Target, viral A-type inclusion protein from Phnomibacter (possibly one domain of it): MKTTVWALLALLSLAACKSNPKETSNTETSTAAAIPATLEDSMYKLVIAMHDEAMPKMNQLKGLQKTAQQQIDSLKATKNKANEMLMIRLEKVKLQLAAAEKGMDDWMAQFEPDPQQPTSEERGAYFKDQYEKAKVMRDNIFISLDSAAAIIR

Starting binder, an 82-residue minibinder: SERRRQLEALLAKARGRYRELDRSLNRKMQANADQAAYAYNAGDYAGFEDAVNTYLDQGKSKGIFLKKLEKRIARLLRELAQ

The binder meets the target mainly through two helices, called here helix 1 and helix 2. The target's surface combines two kinds of chemistry. One is acidic: Glu40, Asp41, Asp52, Asp105 and Asp114. The other is largely hydrophobic: Met55, Pro56, Trp107, Met108, Phe111 and Pro113, with His51 and Asn59 adding polar groups nearby.

In the starting design, helix 1 brings positive charge. Binder Lys13 pairs with target Asp41, Arg17 with Glu40, Asp41 and Asp114, and Lys28 with Asp52. Helix 2 supplies Phe65, which lies against target His51, Trp107, Met108, Phe111 and Pro113. Beside it, binder Lys68 hydrogen-bonds to the target backbone, Ile64 meets Met108, and Arg72 pairs with Asp114.

Every structure and every verdict on binding below comes from computation; nothing was measured in the laboratory. Each variant carries one substitution and is compared with the current lead, the best design so far, which at first is the starting design.

## Gln30Glu

This substitution exchanges a neutral polar side chain on helix 1 for an acidic one of similar size. In the starting design, binder Gln30 makes only slight contact with target Ala15 and Ala16. The variant is predicted to leave binding about unchanged, so Gln30 stays. Glu30 grazes target Ala15 and Ser19 instead. With so little contact before or after, the added charge probably has little to act on.

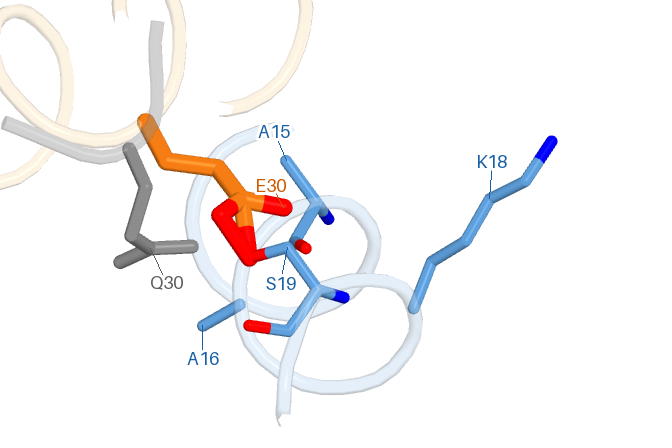
Gln30Glu near target residues Ala15, Ala16, Lys18 and Ser19, with the old side chain gray, the new one orange and the target's residues blue. Each close-up shows one of several predicted models, with close polar atoms joined by dashes; the text goes by what most predictions agree on, which may be fewer bonds.

## Ile64Thr

Binder Ile64, on helix 2, rests against the target's Met108. Threonine is smaller and carries a hydroxyl group. The substitution is predicted to diminish binding, and the current lead keeps Ile64. The model does not settle on a reliable placement for this variant, so its contacts cannot be read. A likely reason is that threonine offers less hydrophobic surface to Met108.

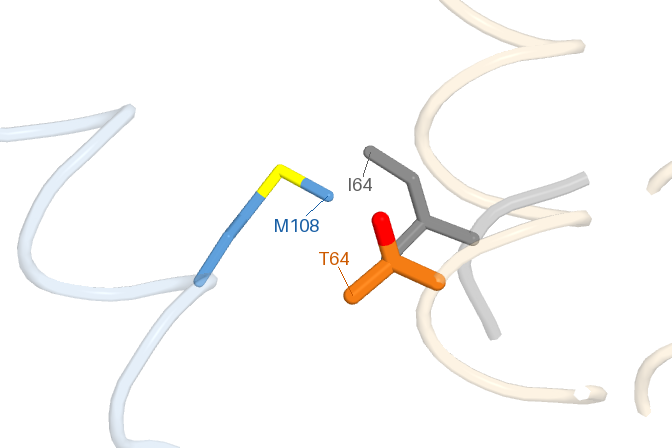
Ile64Thr beside target residue Met108.

## Lys13Ile

Binder Lys13, on helix 1, lies along target Glu40 and forms a salt bridge with Asp41. Isoleucine removes the positive charge and leaves a branched hydrophobic side chain. Against the current lead, this variant is computed to be unfavorable, and Lys13 remains. No dependable docked arrangement emerges, so any new contacts stay unknown. Isoleucine cannot pair with the acidic residues here, which may contribute to the loss.

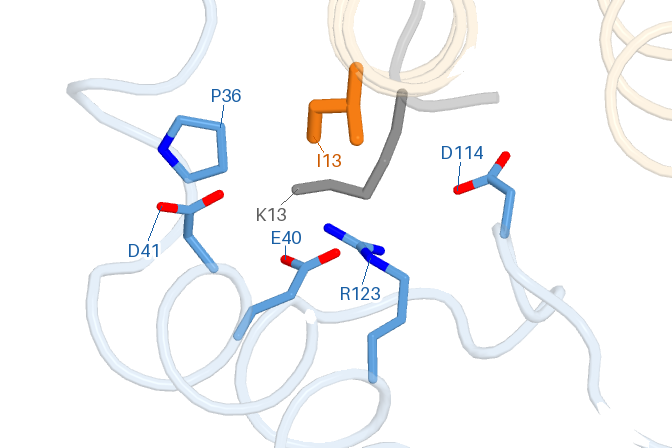
Lys13Ile near target residues Pro36, Glu40, Asp41, Asp114 and Arg123.

## Leu21Ile

Leucine and isoleucine have the same atoms in a different branching pattern, so this is a subtle substitution. Binder Leu21, on helix 1, makes only light contact with target Tyr44 and Ile48. The variant is expected to reduce affinity, and Leu21 is retained. Its predicted placement is too uncertain to interpret. The slight contacts of the original leucine do not explain the drop.

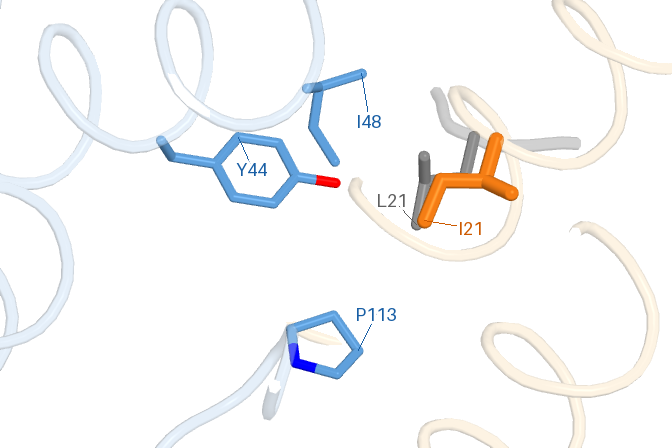
Leu21Ile near target residues Tyr44, Ile48 and Pro113.

## Lys13Phe

Position 13 is tested again, this time with a large aromatic side chain. As before, the lysine being replaced lies along target Glu40 and pairs with Asp41. Binding is predicted to stay about the same, so the current lead does not change. The binder shifts on the target, and Phe13 settles against Asp114, Pro115 and Arg123. Binder Arg17 loses its salt bridges to Glu40, Asp41 and Asp114 but gains contact with Pro113, while binder Glu20 hydrogen-bonds to Tyr44 and rests against it. Phenylalanine's larger surface may offset the lost charge pairing in a way that isoleucine does not.

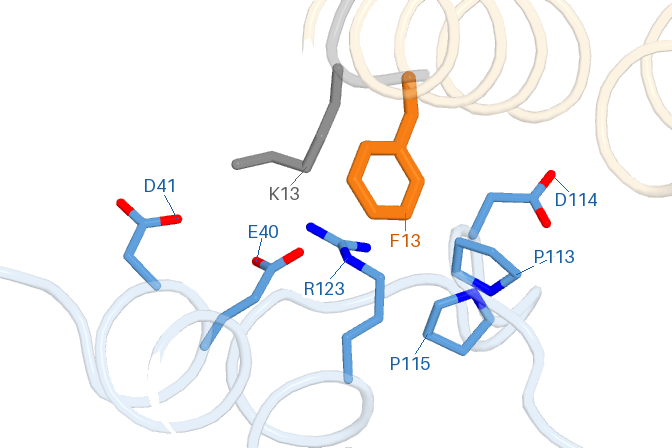
Lys13Phe near target residues Glu40, Asp41, Pro113, Asp114, Pro115 and Arg123.

## Gln58Trp

Binder Gln58 sits on helix 2 and only grazes the target's Met55. Tryptophan replaces this modest polar side chain with the largest aromatic one. The substitution is predicted to boost binding by a large margin, and the variant becomes the current lead, carrying Trp58 forward. Trp58 now lies against target His51, Asp52, Met55 and Pro56. Its broad aromatic surface probably covers a patch that glutamine leaves mostly open.

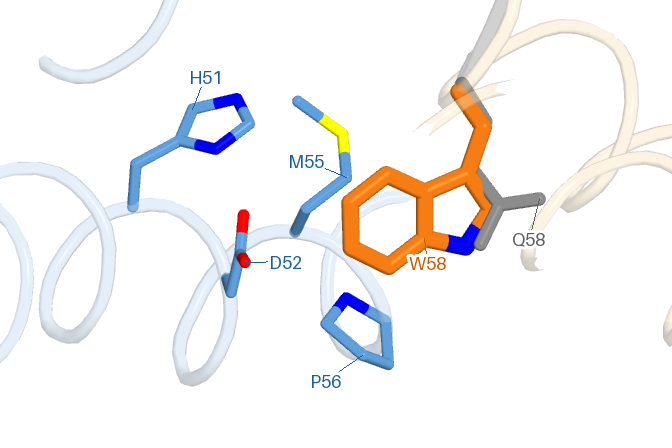
Gln58Trp near target residues His51, Asp52, Met55 and Pro56.

## Ser24Arg

Binder Ser24, on helix 1, has no lasting contact with the target. Arginine is much longer and positively charged, and acidic Asp52 is within its reach. Even so, the variant is computed to be unfavorable, and Ser24 stays in the current lead. Arg24 does form a salt bridge with Asp52 and touches Ile48, and binder Leu21 gains contact with Pro113. Binder Lys28, however, loses both its salt bridge and its packing with Asp52. The new charge seems to displace an existing partner, not add to it.

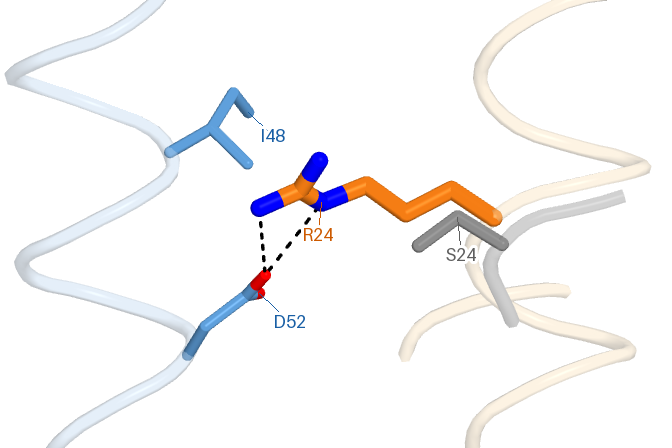
Ser24Arg near target residues Ile48 and Asp52.

## Phe65Leu

Binder Phe65 reaches more of the target than most residues on helix 2, lying against His51, Trp107, Met108, Phe111 and Pro113. Leucine keeps the hydrophobic character but is smaller and has no aromatic ring. This substitution is expected to reduce affinity severely, so Phe65 remains. Leu65 keeps contact only with Met108 and Phe111. Binder Trp58 also loses its contact with His51, although Ser61 gains one with Met55. The smaller side chain probably cannot cover the same hydrophobic surface.

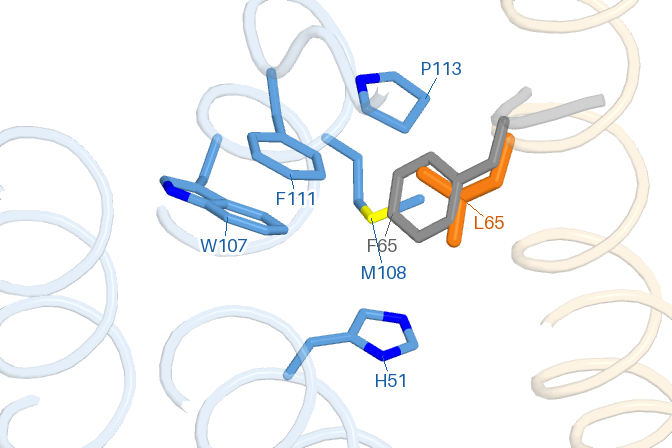
Phe65Leu near target residues His51, Trp107, Met108, Phe111 and Pro113.

## Tyr55Lys

Binder Tyr55 lies on helix 2 but has no steady contact with the target. The substitution trades an aromatic side chain for a flexible, positively charged one. It is predicted to boost binding, and Lys55 joins Trp58 in the new current lead. Like the tyrosine before it, Lys55 makes no lasting contact with the target, so the interface does not explain the gain.

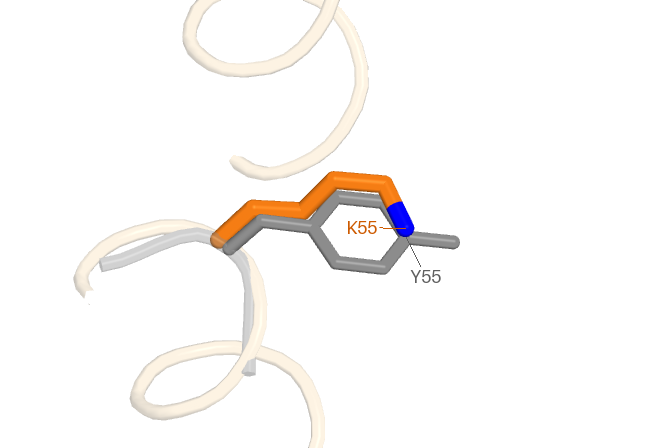
Tyr55Lys, with no target residue close enough to be drawn.

## Glu20Tyr

In the current lead, binder Glu20 on helix 1 has no steady contact with the target. Tyrosine removes its negative charge and adds an aromatic ring. The variant is computed to be strongly unfavorable, and Glu20 is kept. This happens even though Tyr20 rests against the target's Tyr44 and binder Leu21 gains contact with Ile48. The added contacts do not account for the loss, a reminder that more touching need not mean better predicted binding.

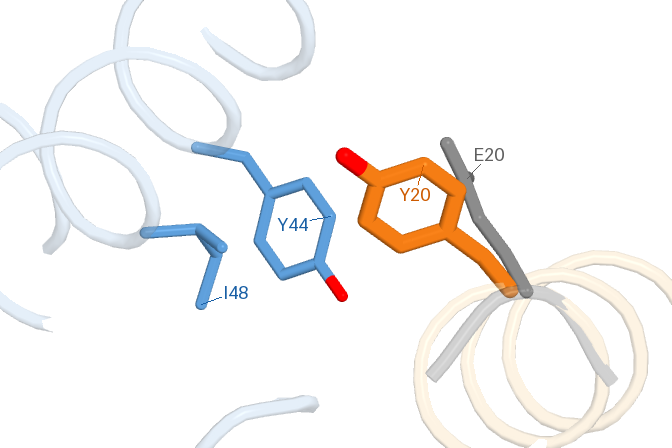
Glu20Tyr near target residues Tyr44 and Ile48.

## Trp58Gln

This variant restores the starting residue at position 58 while keeping Lys55. Binder Trp58 lies against target His51, Asp52, Met55 and Pro56. Returning to glutamine is predicted to diminish binding, so the current lead holds on to Trp58. Gln58 again makes only slight contact with Met55. Losing the broad aromatic surface is the likely cause, and the tryptophan appears to matter with Lys55 present as well.

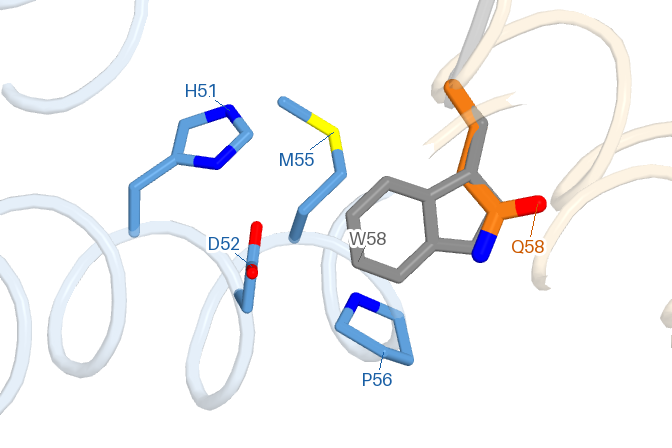
Trp58Gln near target residues His51, Asp52, Met55 and Pro56.

## Trp58Tyr

Tyrosine is a closer relative of tryptophan: still aromatic, but smaller and with a hydroxyl group. The binder's Trp58 has the same four target neighbors as before: His51, Asp52, Met55 and Pro56. The substitution is expected to reduce affinity, and Trp58 stays. In a shifted pose, Tyr58 lies against His51 and Met55, and its side chain hydrogen-bonds to the backbone of Asp52. Binder Lys13 gains a salt bridge with Glu40, and Leu21 gains contact with Pro113. These additions do not appear to make up for tryptophan's larger surface.

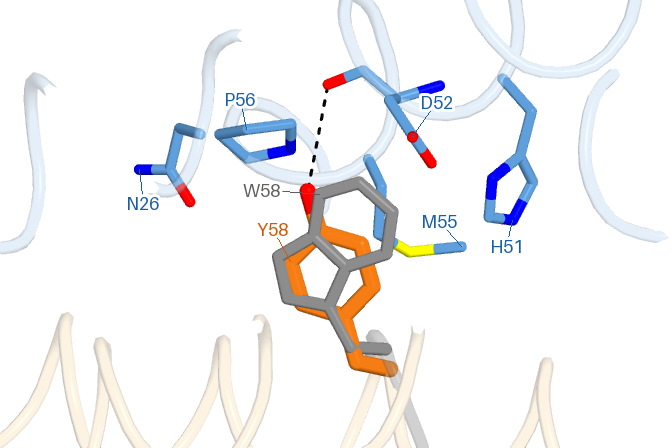
Trp58Tyr near target residues Asn26, His51, Asp52, Met55 and Pro56.

## Lys68Glu

The side chain of binder Lys68, on helix 2, hydrogen-bonds to the backbone of target Met108, Ala109 and Phe111, and also lies against Pro113. Glutamate reverses its charge and is shorter. The variant is predicted to diminish binding drastically, leaving Lys68 in the current lead. The model gives no trustworthy placement from which to read new contacts. Glutamate may be poorly suited here because its negative charge cannot replace what lysine offers this stretch of backbone.

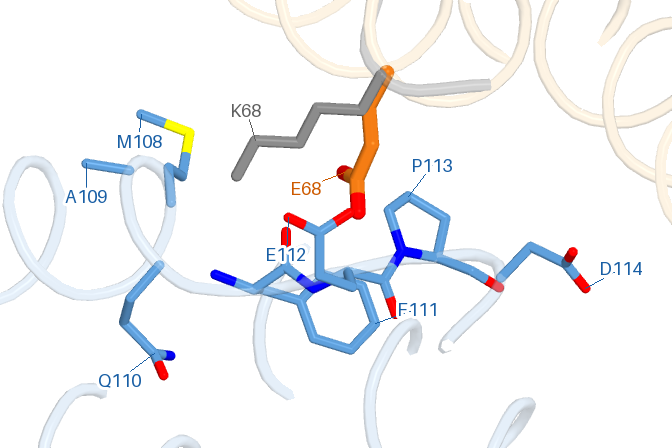
Lys68Glu near target residues Met108, Ala109, Gln110, Phe111, Glu112, Pro113 and Asp114.

## Phe65Tyr

Position 65 is revisited with a residue that keeps the aromatic ring and adds a hydroxyl group. In the current lead, binder Phe65 lies against target His51, Met108, Phe111 and Pro113. The substitution is computed to be unfavorable, and Phe65 is retained. Tyr65 gains a hydrogen bond to His51 and still touches His51 and Phe111, but its contacts with Met108 and Pro113 are gone. The extra polar group probably fits this hydrophobic surface less well.

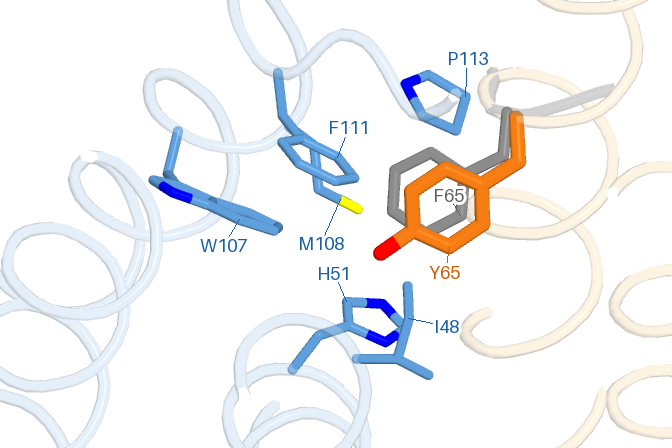
Phe65Tyr near target residues Ile48, His51, Trp107, Met108, Phe111 and Pro113.

## Gln6Lys

Binder Gln6, near the start of helix 1, has no steady contact with the target. Lysine adds length and a positive charge. Affinity is expected to stay about the same, and Gln6 remains. Lys6 makes no lasting contact either, which fits the absence of a clear effect.

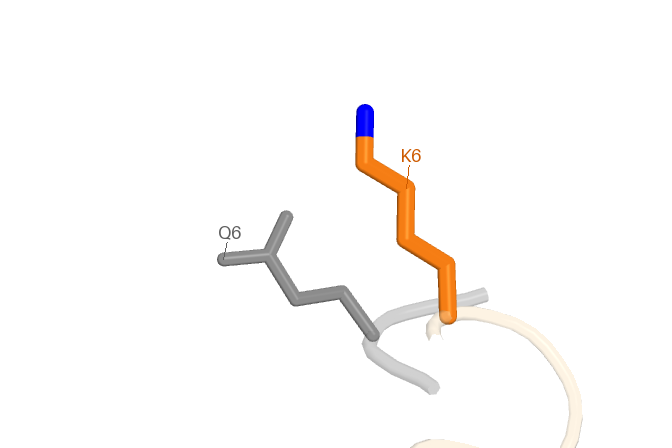
Gln6Lys, with no target residue close enough to be drawn.

## Val52Tyr

Binder Val52, on helix 2, does not hold any steady contact with the target. Tyrosine replaces a small hydrophobic side chain with a larger aromatic one bearing a hydroxyl group. The variant is expected to enhance affinity, and the current lead now carries Tyr52, Lys55 and Trp58. Tyr52 has no lasting target contact of its own, so the modelled interface leaves the improvement unexplained.

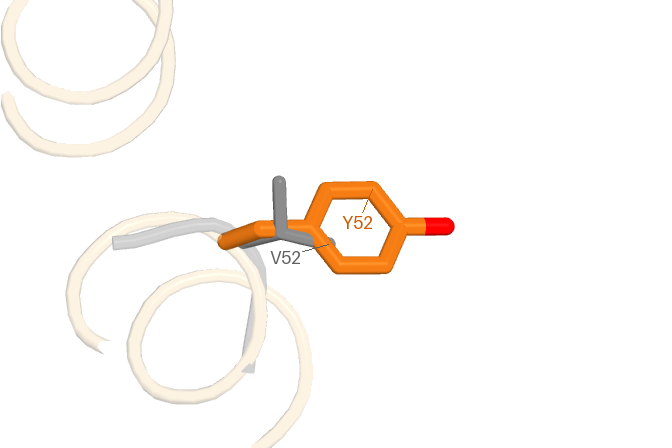
Val52Tyr, with no target residue close enough to be drawn.

## Arg75Gln

Binder Arg75, toward the end of helix 2, only grazes the target's Gln116. Glutamine is shorter and uncharged but can still hydrogen-bond. Binding is predicted to remain about level, so Arg75 stays. Gln75 hydrogen-bonds to Gln116, and the side chain of binder Arg72 gains a hydrogen bond to the backbone of Asp114. Any benefit from these polar contacts may be balanced by the loss of arginine's charge.

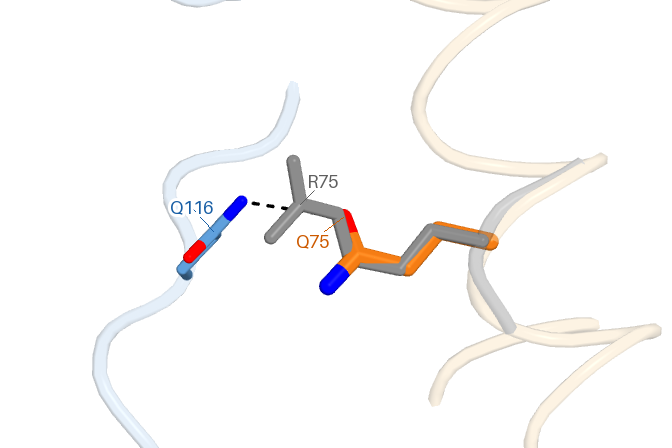
Arg75Gln near target residue Gln116.

## Glu49Gln

Here a negative charge on helix 2 is removed with almost no change in size. Binder Glu49 makes only slight contact with the target's Asn59. The variant is computed to be neutral, and the current lead keeps Glu49. Gln49 touches Asn59 just as lightly, although the binder's pose shifts. The charge at this edge position probably matters little to the interface.

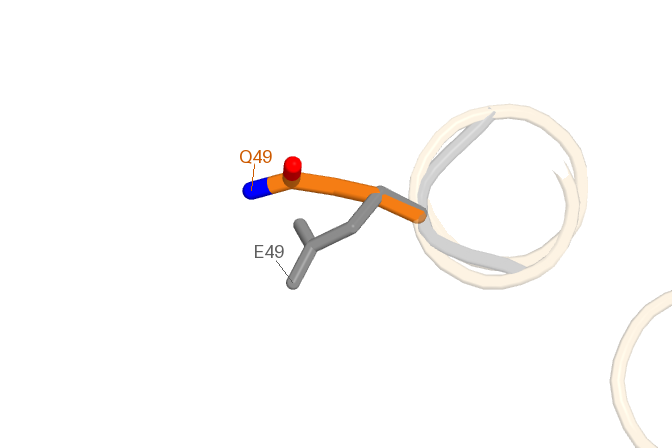
Glu49Gln, with no target residue close enough to be drawn.

## Arg17Val

Binder Arg17 is among the busiest residues on helix 1. It forms salt bridges with target Glu40, Asp41 and Asp114, lies against Tyr44 and Phe127, and uses its side chain to hydrogen-bond to the backbone of Pro113. Valine is small, hydrophobic and uncharged. Binding is nevertheless predicted to stay about the same, and Arg17 remains. Val17 touches only Pro113. Elsewhere, binder Lys13 pairs with Glu40 but no longer lies along it, Leu21 reaches Pro113, Arg72 hydrogen-bonds to the backbone of Asp114, and Ala14 loses contact with Asp114. The new contacts may compensate for the lost arginine.

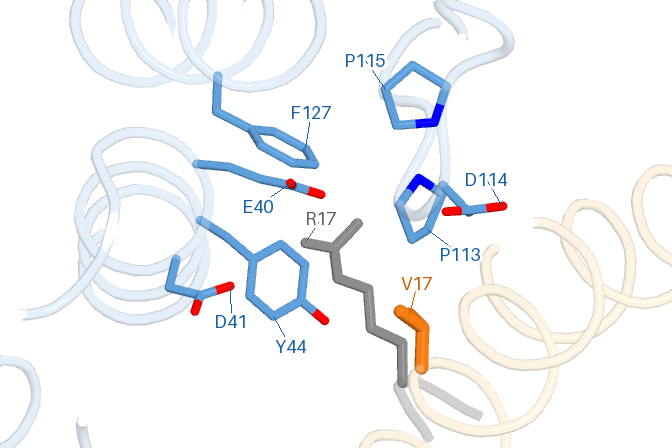
Arg17Val near target residues Glu40, Asp41, Tyr44, Pro113, Asp114, Pro115 and Phe127.

## The final design

The last current lead is the overall best. It differs from the starting design by Val52Tyr, Tyr55Lys and Gln58Trp, and is predicted to bind far better, with a confidently modelled interface.

Final binder: SERRRQLEALLAKARGRYRELDRSLNRKMQANADQAAYAYNAGDYAGFEDAYNTKLDWGKSKGIFLKKLEKRIARLLRELAQ

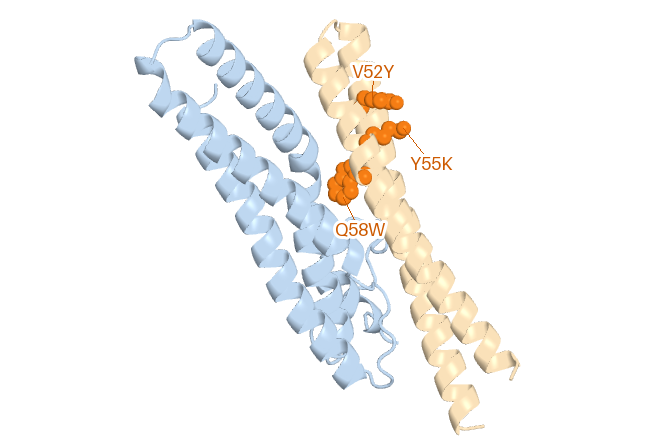
The whole final complex, with the target pale blue, the binder pale orange and the side chains that differ from the start shown as orange spheres.

## What this target wants from a binder

The predictions favor a helix 2 that covers the target's hydrophobic surface with large aromatic side chains. Position 58 favors tryptophan against His51, Asp52, Met55 and Pro56; both glutamine and tyrosine are predicted to be weaker. Position 65 favors phenylalanine, since leucine gives up contact and tyrosine adds polarity without a predicted benefit. Position 64 favors isoleucine over threonine beside Met108. At position 68, the predictions favor lysine, which reaches the target backbone, and strongly disfavor glutamate.

On helix 1, positive charge suits the acidic patch, but its value depends on position. Lysine at 13 is favored over isoleucine, though phenylalanine is predicted to do about as well. Arginine at 17 makes many contacts, yet valine is predicted to match it, so those contacts should not be taken as essential. An arginine at 24 is best avoided, as it appears to compete with Lys28 for Asp52. Leucine at 21 and glutamate at 20 are also worth keeping, although the contacts do not show why.

Tyrosine at 52 and lysine at 55 are favored without touching the target steadily, so their benefit is a prediction without a visible cause. Changes at positions 6, 30, 49 and 75 are predicted to matter little. Overall, the predictions favor broad aromatic cover and well-placed positive charge over simply adding contacts.